Q: What are we starting from?

A: The target is a CP4-like integrase from Halomonas sp. BC04, possibly just one domain: MPPPKKGGMNGGTTTCFPFGALMSHRQTNKLTATAVRNAKSRVRTFRLADGGGLYLEVTPSGGKYWRLKYRFHGKEKRLAIGVYGSKDGDVSLAQARDERDKANKLLAQGSDPSTVK

The binder is a nanobody: QVQLVESGGGLVQPGGSLRLSCAASGFVLSNFDTYWVRQAPGKGPEWLSHMDYESGTTKYTDSVKGRFTISRDNAKNTLYLQMNSLKPDDTAVYYCVARFYNVPGIVYWGQGTQVTVSS

Backbone model:
């Protein structure tokens, strides 16, 4: 049986690691359902980060797409997760987070999530 | 299966040196922020050193700065802690910790290795 994990360094959705680790860029679940639903298109495509590489991409036409930014073998890559929405086949915030977490587990184990079927 | 295995602990006299190893399997260590942490009996964990996954920049707590050196060999997928000028107060179980760069929830701990510094 492994030893107990040390201390309260892993409280809530934010994990605090010492030595000045940049905790804000490593936080997850930054978006709210309301923020995602109410995001309005702009003249140019923009992105709203949820953390862990997950972001919502909002196009000028008003389309909202979940994508995952990650690194694999020293190269930055992006995974298309799906279209935001509540209809069958659309991807909710919660579903996008599940896909992010699955992808990050594969990445941590050395697999490229873009090639796993 | 994911695993971190520390080795190199043992009994050493004050002023001595010891090199701890932490072999990673099932994941690529260079994608993780890495740490050495120790816990002495009756005390909370003390985070000793950090190596940034991307830059390789190292940082140390004051109690070990100048005496301990964290390093990583990517080809061997192994993290090291070189410990010099050891003191009785360094007696503890030493753990390596790896945290995946992208999310805080993917964290791996080794089983720990005992270091005892006494005459």
């Amino acid at each position: 049986m492994p030893p107990p994990k040390k201390g309260g360094m892993n409280g809530g959705t934010t994990t605090c690691f010492p030595f000045g680790a940049l905790m804000s860029h490593r936080q997850t679940n930054k978006l709210t359902a309301t923020a995602v639903r109410n995001a309005k298109s702009r003249v140019r495509t923009f992105r709203l980060a949820d953390g862990g590489g997950l972001y919502l991409e909002v196009t000028p036409s008003g389309g909202k797409y979940w994508r995952l930014k990650y690194r694999f073998h020293g190269k930055e890559k992006r995974l298309a997760i799906g279209v935001y929405g509540s209809k069958d086949g659309d991807v909710s915030l919660a579903q996008a987070r599940d896909e992010r977490d699955k992808a990050n587990k594969l990445l941590a184990q050395g697999s490229d999530p873009s090639t796993v079927k | 299966q994911v695993q971190l295995v520390e080795s190199g602990g043992g009994l050493v006299q004050p002023g001595g040196s010891l090199r701890l190893s932490c072999a990673a399997s099932g994941f690529v260590l260079s994608n993780f922020d890495t740490y050495w942490v120790r816990q002495a009996p009756g005390k909370g964990p003390e985070w000793l050193s950090h190596m940034d996954y991307e830059s390789g920049t190292t940082k140390y707590t004051d109690s070990v700065k100048g005496r301990f050196t964290i390093s990583r060999d990517n080809a061997k997928n192994t993290l090291y802690l070189q410990m010099n000028s050891l003191k009785p107060d360094d007696t503890a179980v030493y753990y390596c910790v790896a945290r995946f760069y992208n999310v805080p929830g993917i964290v791996y701990w080794g089983q720990g290795t005992q270091v005892t510094v006494s005459s």

Numbering runs sequentially along each chain, not by an antibody scheme. Nothing here was made or tested; structures and outcomes alike are computed.

Q: How does the nanobody sit?

A: Its CDR3 lies against the target's G52 loop, strand residue R71 and the helix carrying N104, L107 and A108. Binder Y35, W47, H50 and K59 cover the target's F17–F19 loop, and binder D33 forms a salt bridge with target R26.

Q: In the first trial, does Y35→N tend to improve or spoil binding?

A: It is predicted to do neither. The CDR1 tyrosine rests on target F17 and F19, whereas asparagine finds no steady partner. The pose shifts, and binder R99 and V107 also leave F17. These losses don't explain the level result. We keep Y35.

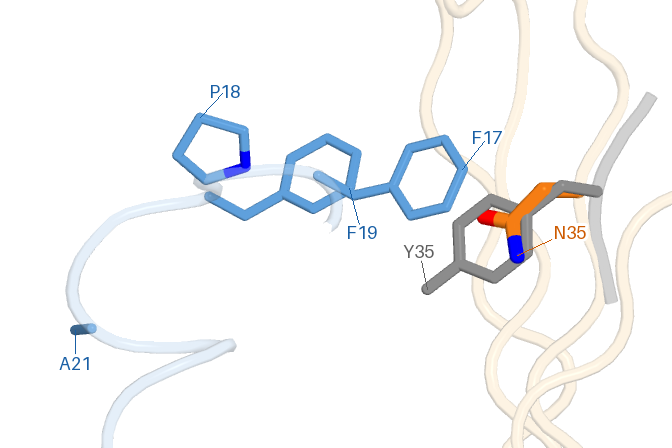
Y35→N near target F17, P18 and F19, with the old side chain gray, the new one orange and target residues blue. The close-ups each come from a single predicted structure, whose polar contacts are dashed; the text goes by what most predictions agree on, which may be fewer bonds.

Q: With G26→D, is binding tightened or loosened?

A: Seemingly neither, in the prediction. Either residue at this CDR1 position only grazes target Q109, so the added charge has little to engage. Binder W109 picks up target P3, but the mutation is not kept.

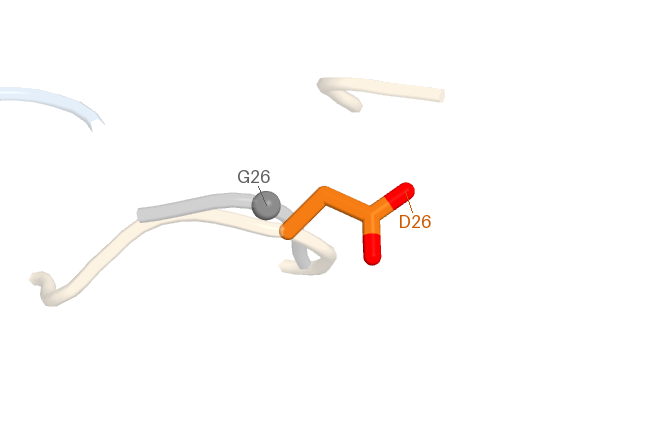
G26→D, with no target residue close enough to be drawn.

Q: How does N102→Q alter recognition of the target?

A: Predicted recognition improves. This CDR3 asparagine hydrogen-bonds to target N104 and the G52 backbone. Glutamine keeps those bonds, adds one to the target's K69 backbone and packs against G53, probably because its amide reaches one carbon further. Binder W109 also gains target P3. Q102 enters the working design.

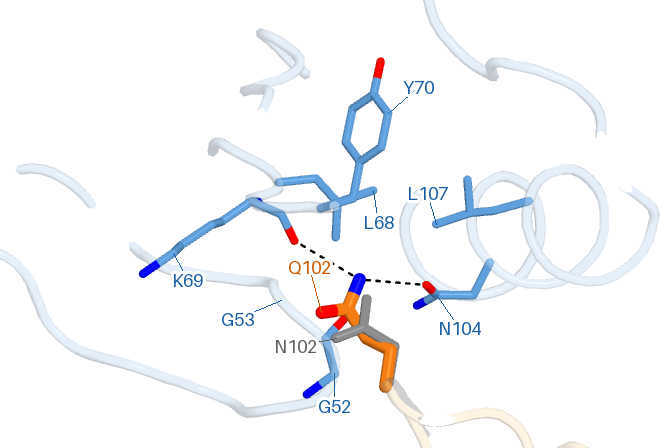
N102→Q among target G52, G53, K69 and N104.

Q: What happens to binding with F32→W + F100→W?

A: It is expected to stay level. The larger rings keep the old packing: CDR1 position 32 on target A108, and CDR3 position 100 on target N104, L107 and A108. W100 adds a hydrogen bond to N104, perhaps offset as binder Y101 loses its backbone bond to target R26 and V103 leaves target G52. Both phenylalanines stay.

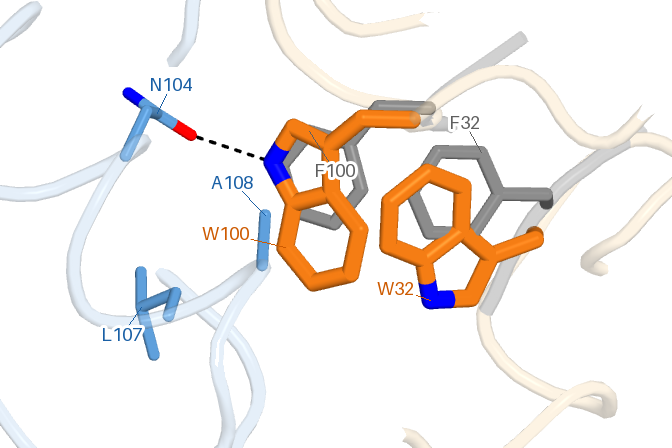
F32→W + F100→W beside target N104, L107 and A108.

Q: Does F32→L + V103→L tend to help or spoil binding?

A: It is predicted to spoil it badly, and the pair is dropped. Binder F32 lies on target A108, and CDR3's V103 against target G52 and N104. With the leucines, no reliable placement emerges. Losing the ring or crowding position 103 could be responsible; this trial cannot separate them.

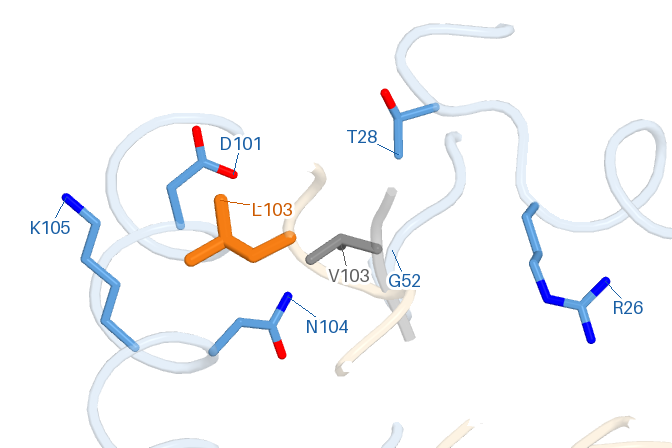
V103→L near target R26, G52 and N104.

Q: Does Q102→Y tighten or loosen binding?

A: It loosens it greatly, by the look of the prediction. The complex can no longer be modelled with confidence. A rigid ring probably cannot fit against target G52 and G53 or reproduce the amide's hydrogen bonds. Q102 stays.

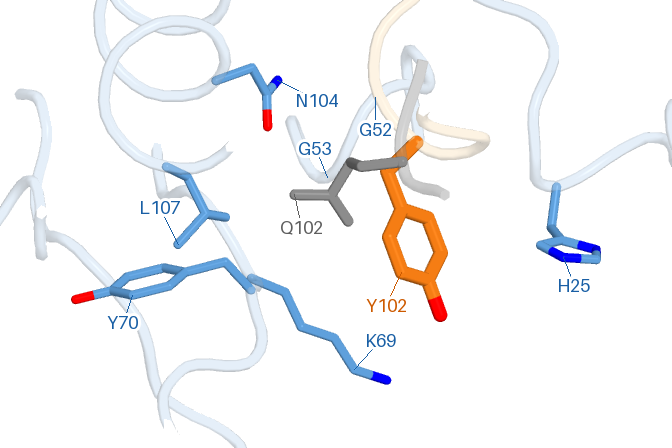
Q102→Y laid onto the earlier design's pose, near target G52, G53, K69 and N104.

Q: How does D33→F + Y101→S affect recognition?

A: Predicted recognition worsens. In CDR1, F33 trades the salt bridge with target R26 for packing. In CDR3, S101 keeps a backbone bond to R26 but loses tyrosine's bond to the target's R71 backbone. Binder F27 gains target Q109, while I106 leaves target N104. Either mutation could be costly, and neither is kept.

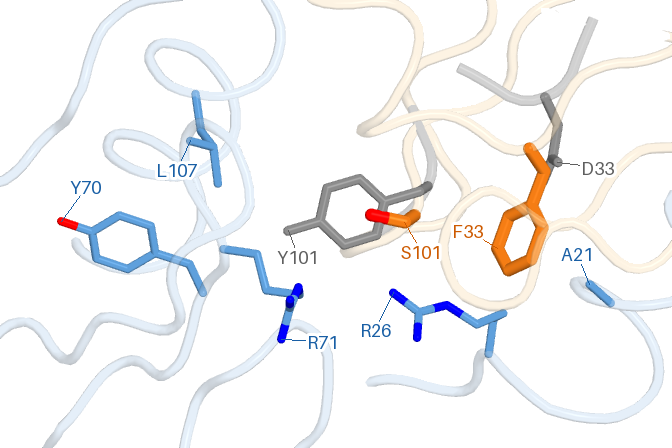
D33→F + Y101→S near target R26, Y70 and R71.

Q: What happens when the binder carries V103→I?

A: Modelled binding stays level. Isoleucine branches close to the backbone, like valine, and sits on the same target G52 and N104. The extra carbon seems tolerated but unhelpful, so V103 remains.

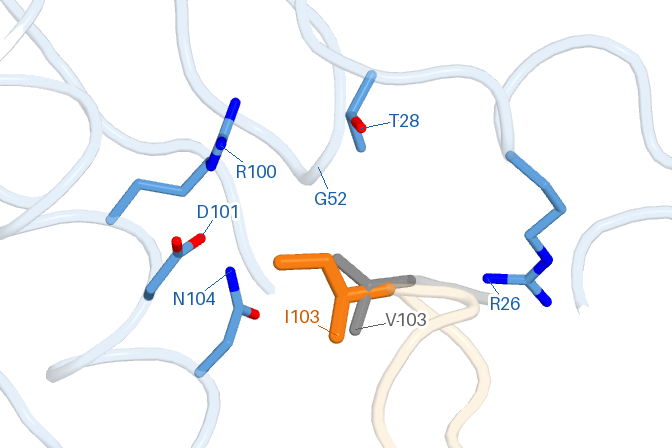
V103→I near target T28, G52 and N104.

Q: Does G26→N + K59→L improve or spoil binding?

A: Neither, according to the prediction. Binder N26 merely brushes target Q109, as glycine does. In CDR2, leucine lies on target F19 just as lysine does, suggesting that this contact uses lysine's carbon chain more than its charge. The working design is unchanged.

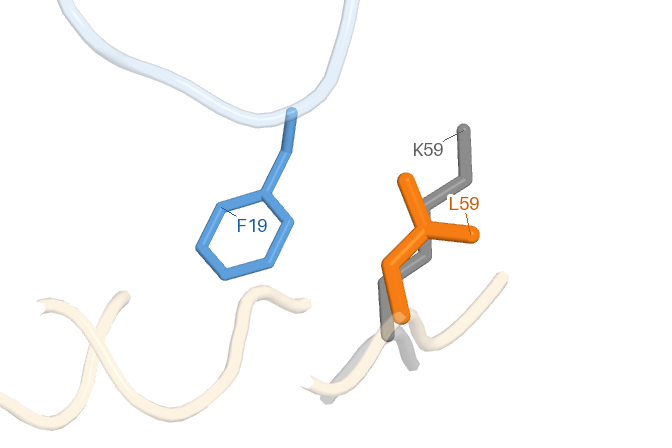
K59→L beside target F19.

Q: With P104→Q + Y108→R, is binding tighter or looser?

A: Looser, as modelled. Both CDR3 positions make only glancing contact before and after, 104 around target R26 and 108 at target A108. Framework contacts form with target P4 and K6, but binder Y35 leaves target F19 and V103 leaves G52. The cost may be indirect and cannot be assigned to either mutation. Both are dropped.

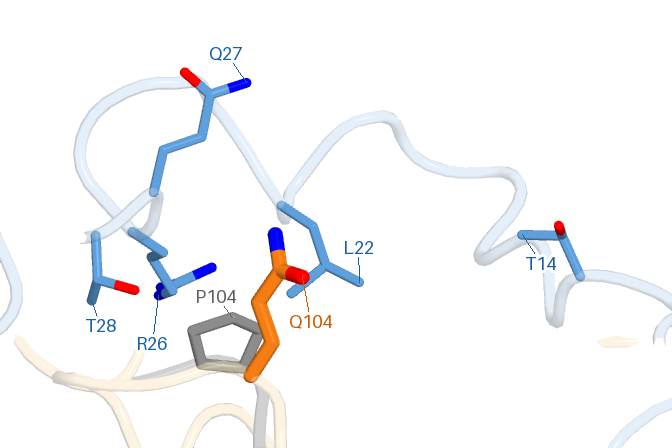
P104→Q near target R26, Q27 and T28.

Q: How does Y35→F alter recognition?

A: Predicted recognition is unchanged. Phenylalanine packs against target F17 and F19 as tyrosine does, so the hydroxyl appears dispensable. Given the asparagine result, even the ring seems optional. Y35 stays.

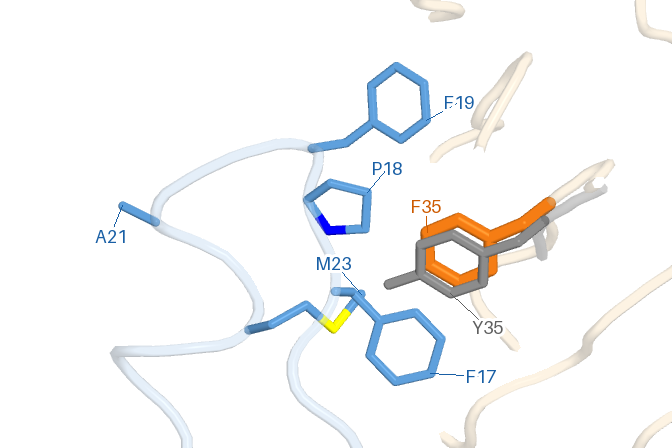
Y35→F beside target F17, P18 and F19.

Q: What happens to binding with R99→E?

A: It is expected to improve. This CDR3 arginine packs on target F17 and R26, putting positive charges close together. Glutamate makes a salt bridge and a backbone hydrogen bond with R26, plausibly turning repulsion into attraction. The pose shifts: binder F100 takes over Y101's backbone bond to R26, P104 settles against R26, and positions 99 and 107 leave F17. E99 joins the working design.

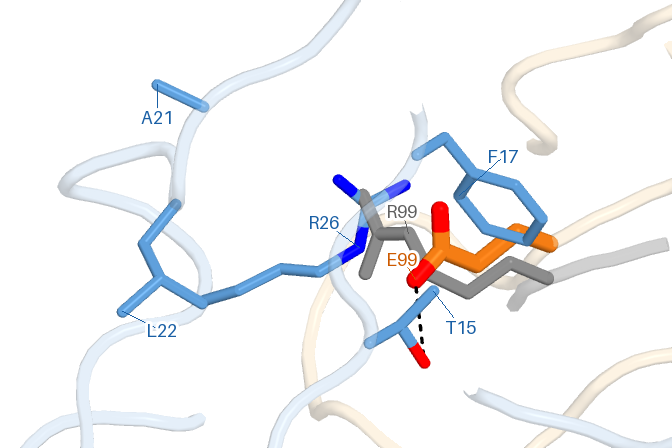
R99→E near target F17, L22 and R26.

Q: Does Q102→Y + V107→I tend to improve or spoil binding?

A: It spoils predicted binding severely, leaving no trustworthy pose. Binder Q102 bonds to target G52, K69 and N104, while CDR3's V107 rests on target K6. Tyrosine alone did similar damage earlier, so it is the likely cause, and isoleucine's effect is unknown. Neither is kept.

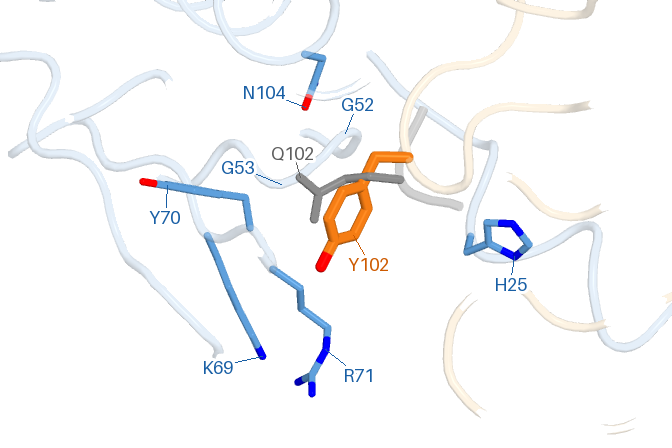
Q102→Y near target G52, G53, K69 and N104.

Q: Is binding tightened or loosened by Y101→V?

A: Much loosened, in the prediction. Tyrosine bonds to target H25 through its own backbone and also to the target's R71 backbone. Valine loses both bonds and only skims R26. Neighbouring Q102 gains target Y70 but leaves G53. As with serine, a short side chain probably cannot reach the R71 strand. Y101 stays.

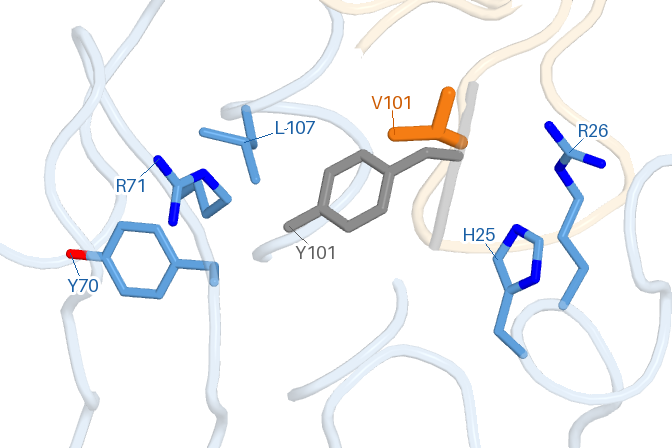
Y101→V near target H25, R26 and R71.

Q: How does G105→V change recognition?

A: Predicted recognition worsens sharply. This CDR3 glycine hardly meets target K6, and valine hardly meets T15. The pose shifts, with binder Y101 gaining contacts to target R26 and L107. The contacts don't explain the drop; the loop may need a backbone shape that glycine allows. G105 stays.

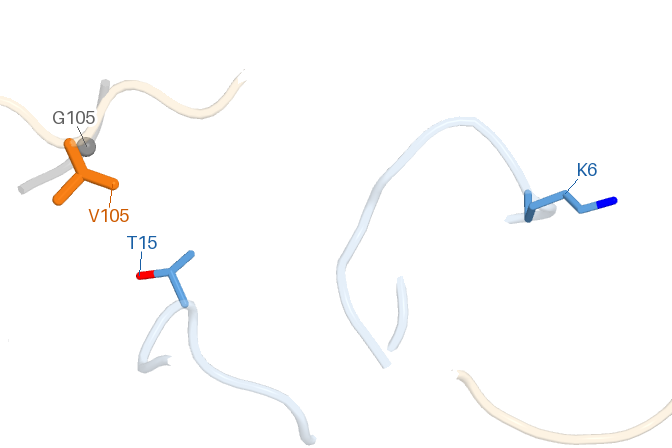
G105→V near target K6 and T15.

Q: What happens with V28→T + P104→Y?

A: Binding is predicted to improve. In CDR1, valine has no lasting contact and threonine just brushes target H73. In CDR3, proline packs only on target R26, whereas tyrosine spreads across L22, R26 and Q27 and hydrogen-bonds to the M23 backbone. Binder N31 and Y101 also gain contacts with target R71. The contacts point toward Y104, but neither mutation is tested alone. Both enter the working design.

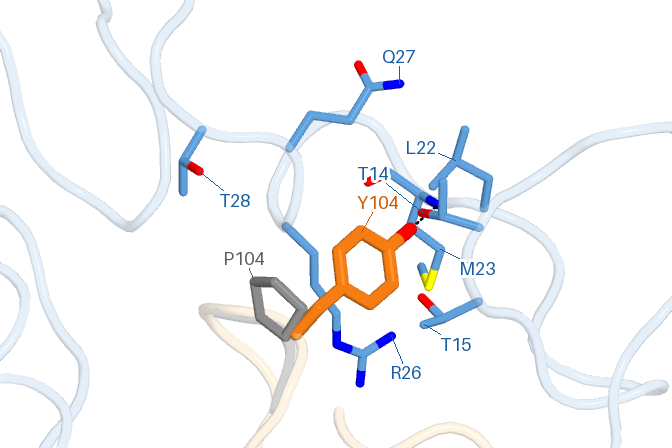
P104→Y among target L22, M23, R26 and Q27.

Q: Does Y108→Q improve or spoil binding?

A: It is predicted to spoil it badly. In the working design, this CDR3 tyrosine hydrogen-bonds to the backbone of target A108. With glutamine, no dependable pose appears. Glutamine can form hydrogen bonds too, so the ring's reach or rigidity may matter. Y108 stays.

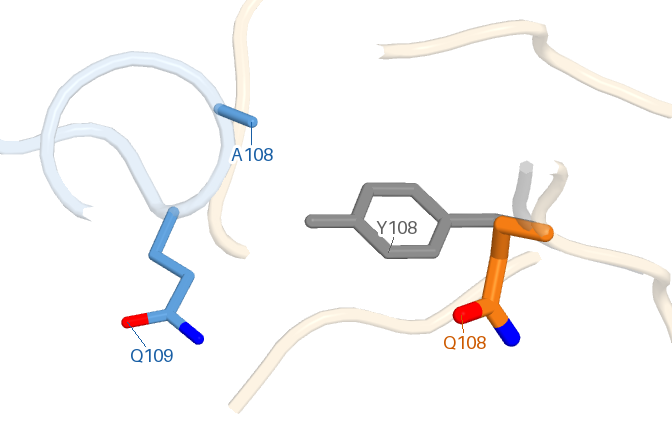
Y108→Q laid onto the earlier design's pose, beside target A108 and Q109.

Q: Which design comes out best overall?

A: The one carrying V28→T + R99→E + N102→Q + P104→Y. Its predicted binding is far better than the start's, with a confidently modelled interface: QVQLVESGGGLVQPGGSLRLSCAASGFTLSNFDTYWVRQAPGKGPEWLSHMDYESGTTKYTDSVKGRFTISRDNAKNTLYLQMNSLKPDDTAVYYCVAEFYQVYGIVYWGQGTQVTVSS

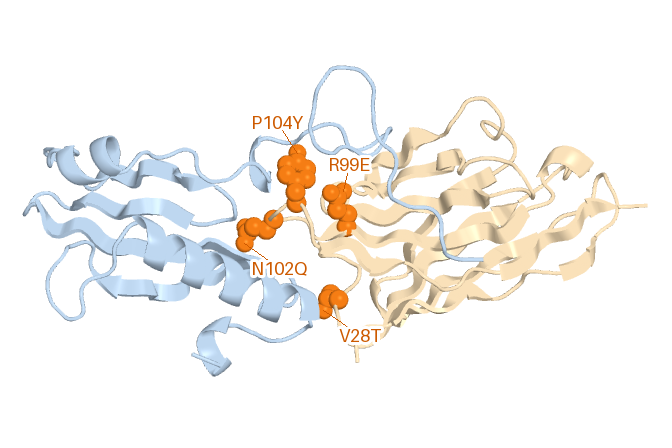
The whole final complex, with the target pale blue, the binder pale orange and side chains that differ from the start as orange spheres.

Q: What does this target want from a binder?

A: The predictions favor an interface carried largely by CDR3. Around target R26, they favor acidic partners, binder E99 alongside D33, and a tyrosine at 104 that covers the neighbouring residues, though its gain comes paired with T28. Binder position 102 suits a long, slim amide that reaches the target's G52 and K69 backbones. Tyrosines at binder 101 and 108 bond to the backbones of target R71 and A108, while F32 and F100 cover the helix around A108, where larger rings bring no gain.

Binder positions 26, 35 and 59 tolerate the changes tried, and 103 accepts valine or isoleucine. The predictions argue against positive charge at 99, a bulky ring at 102, short side chains at 101, valine in place of G105, glutamine at 108, and leucines at 32 and 103 together.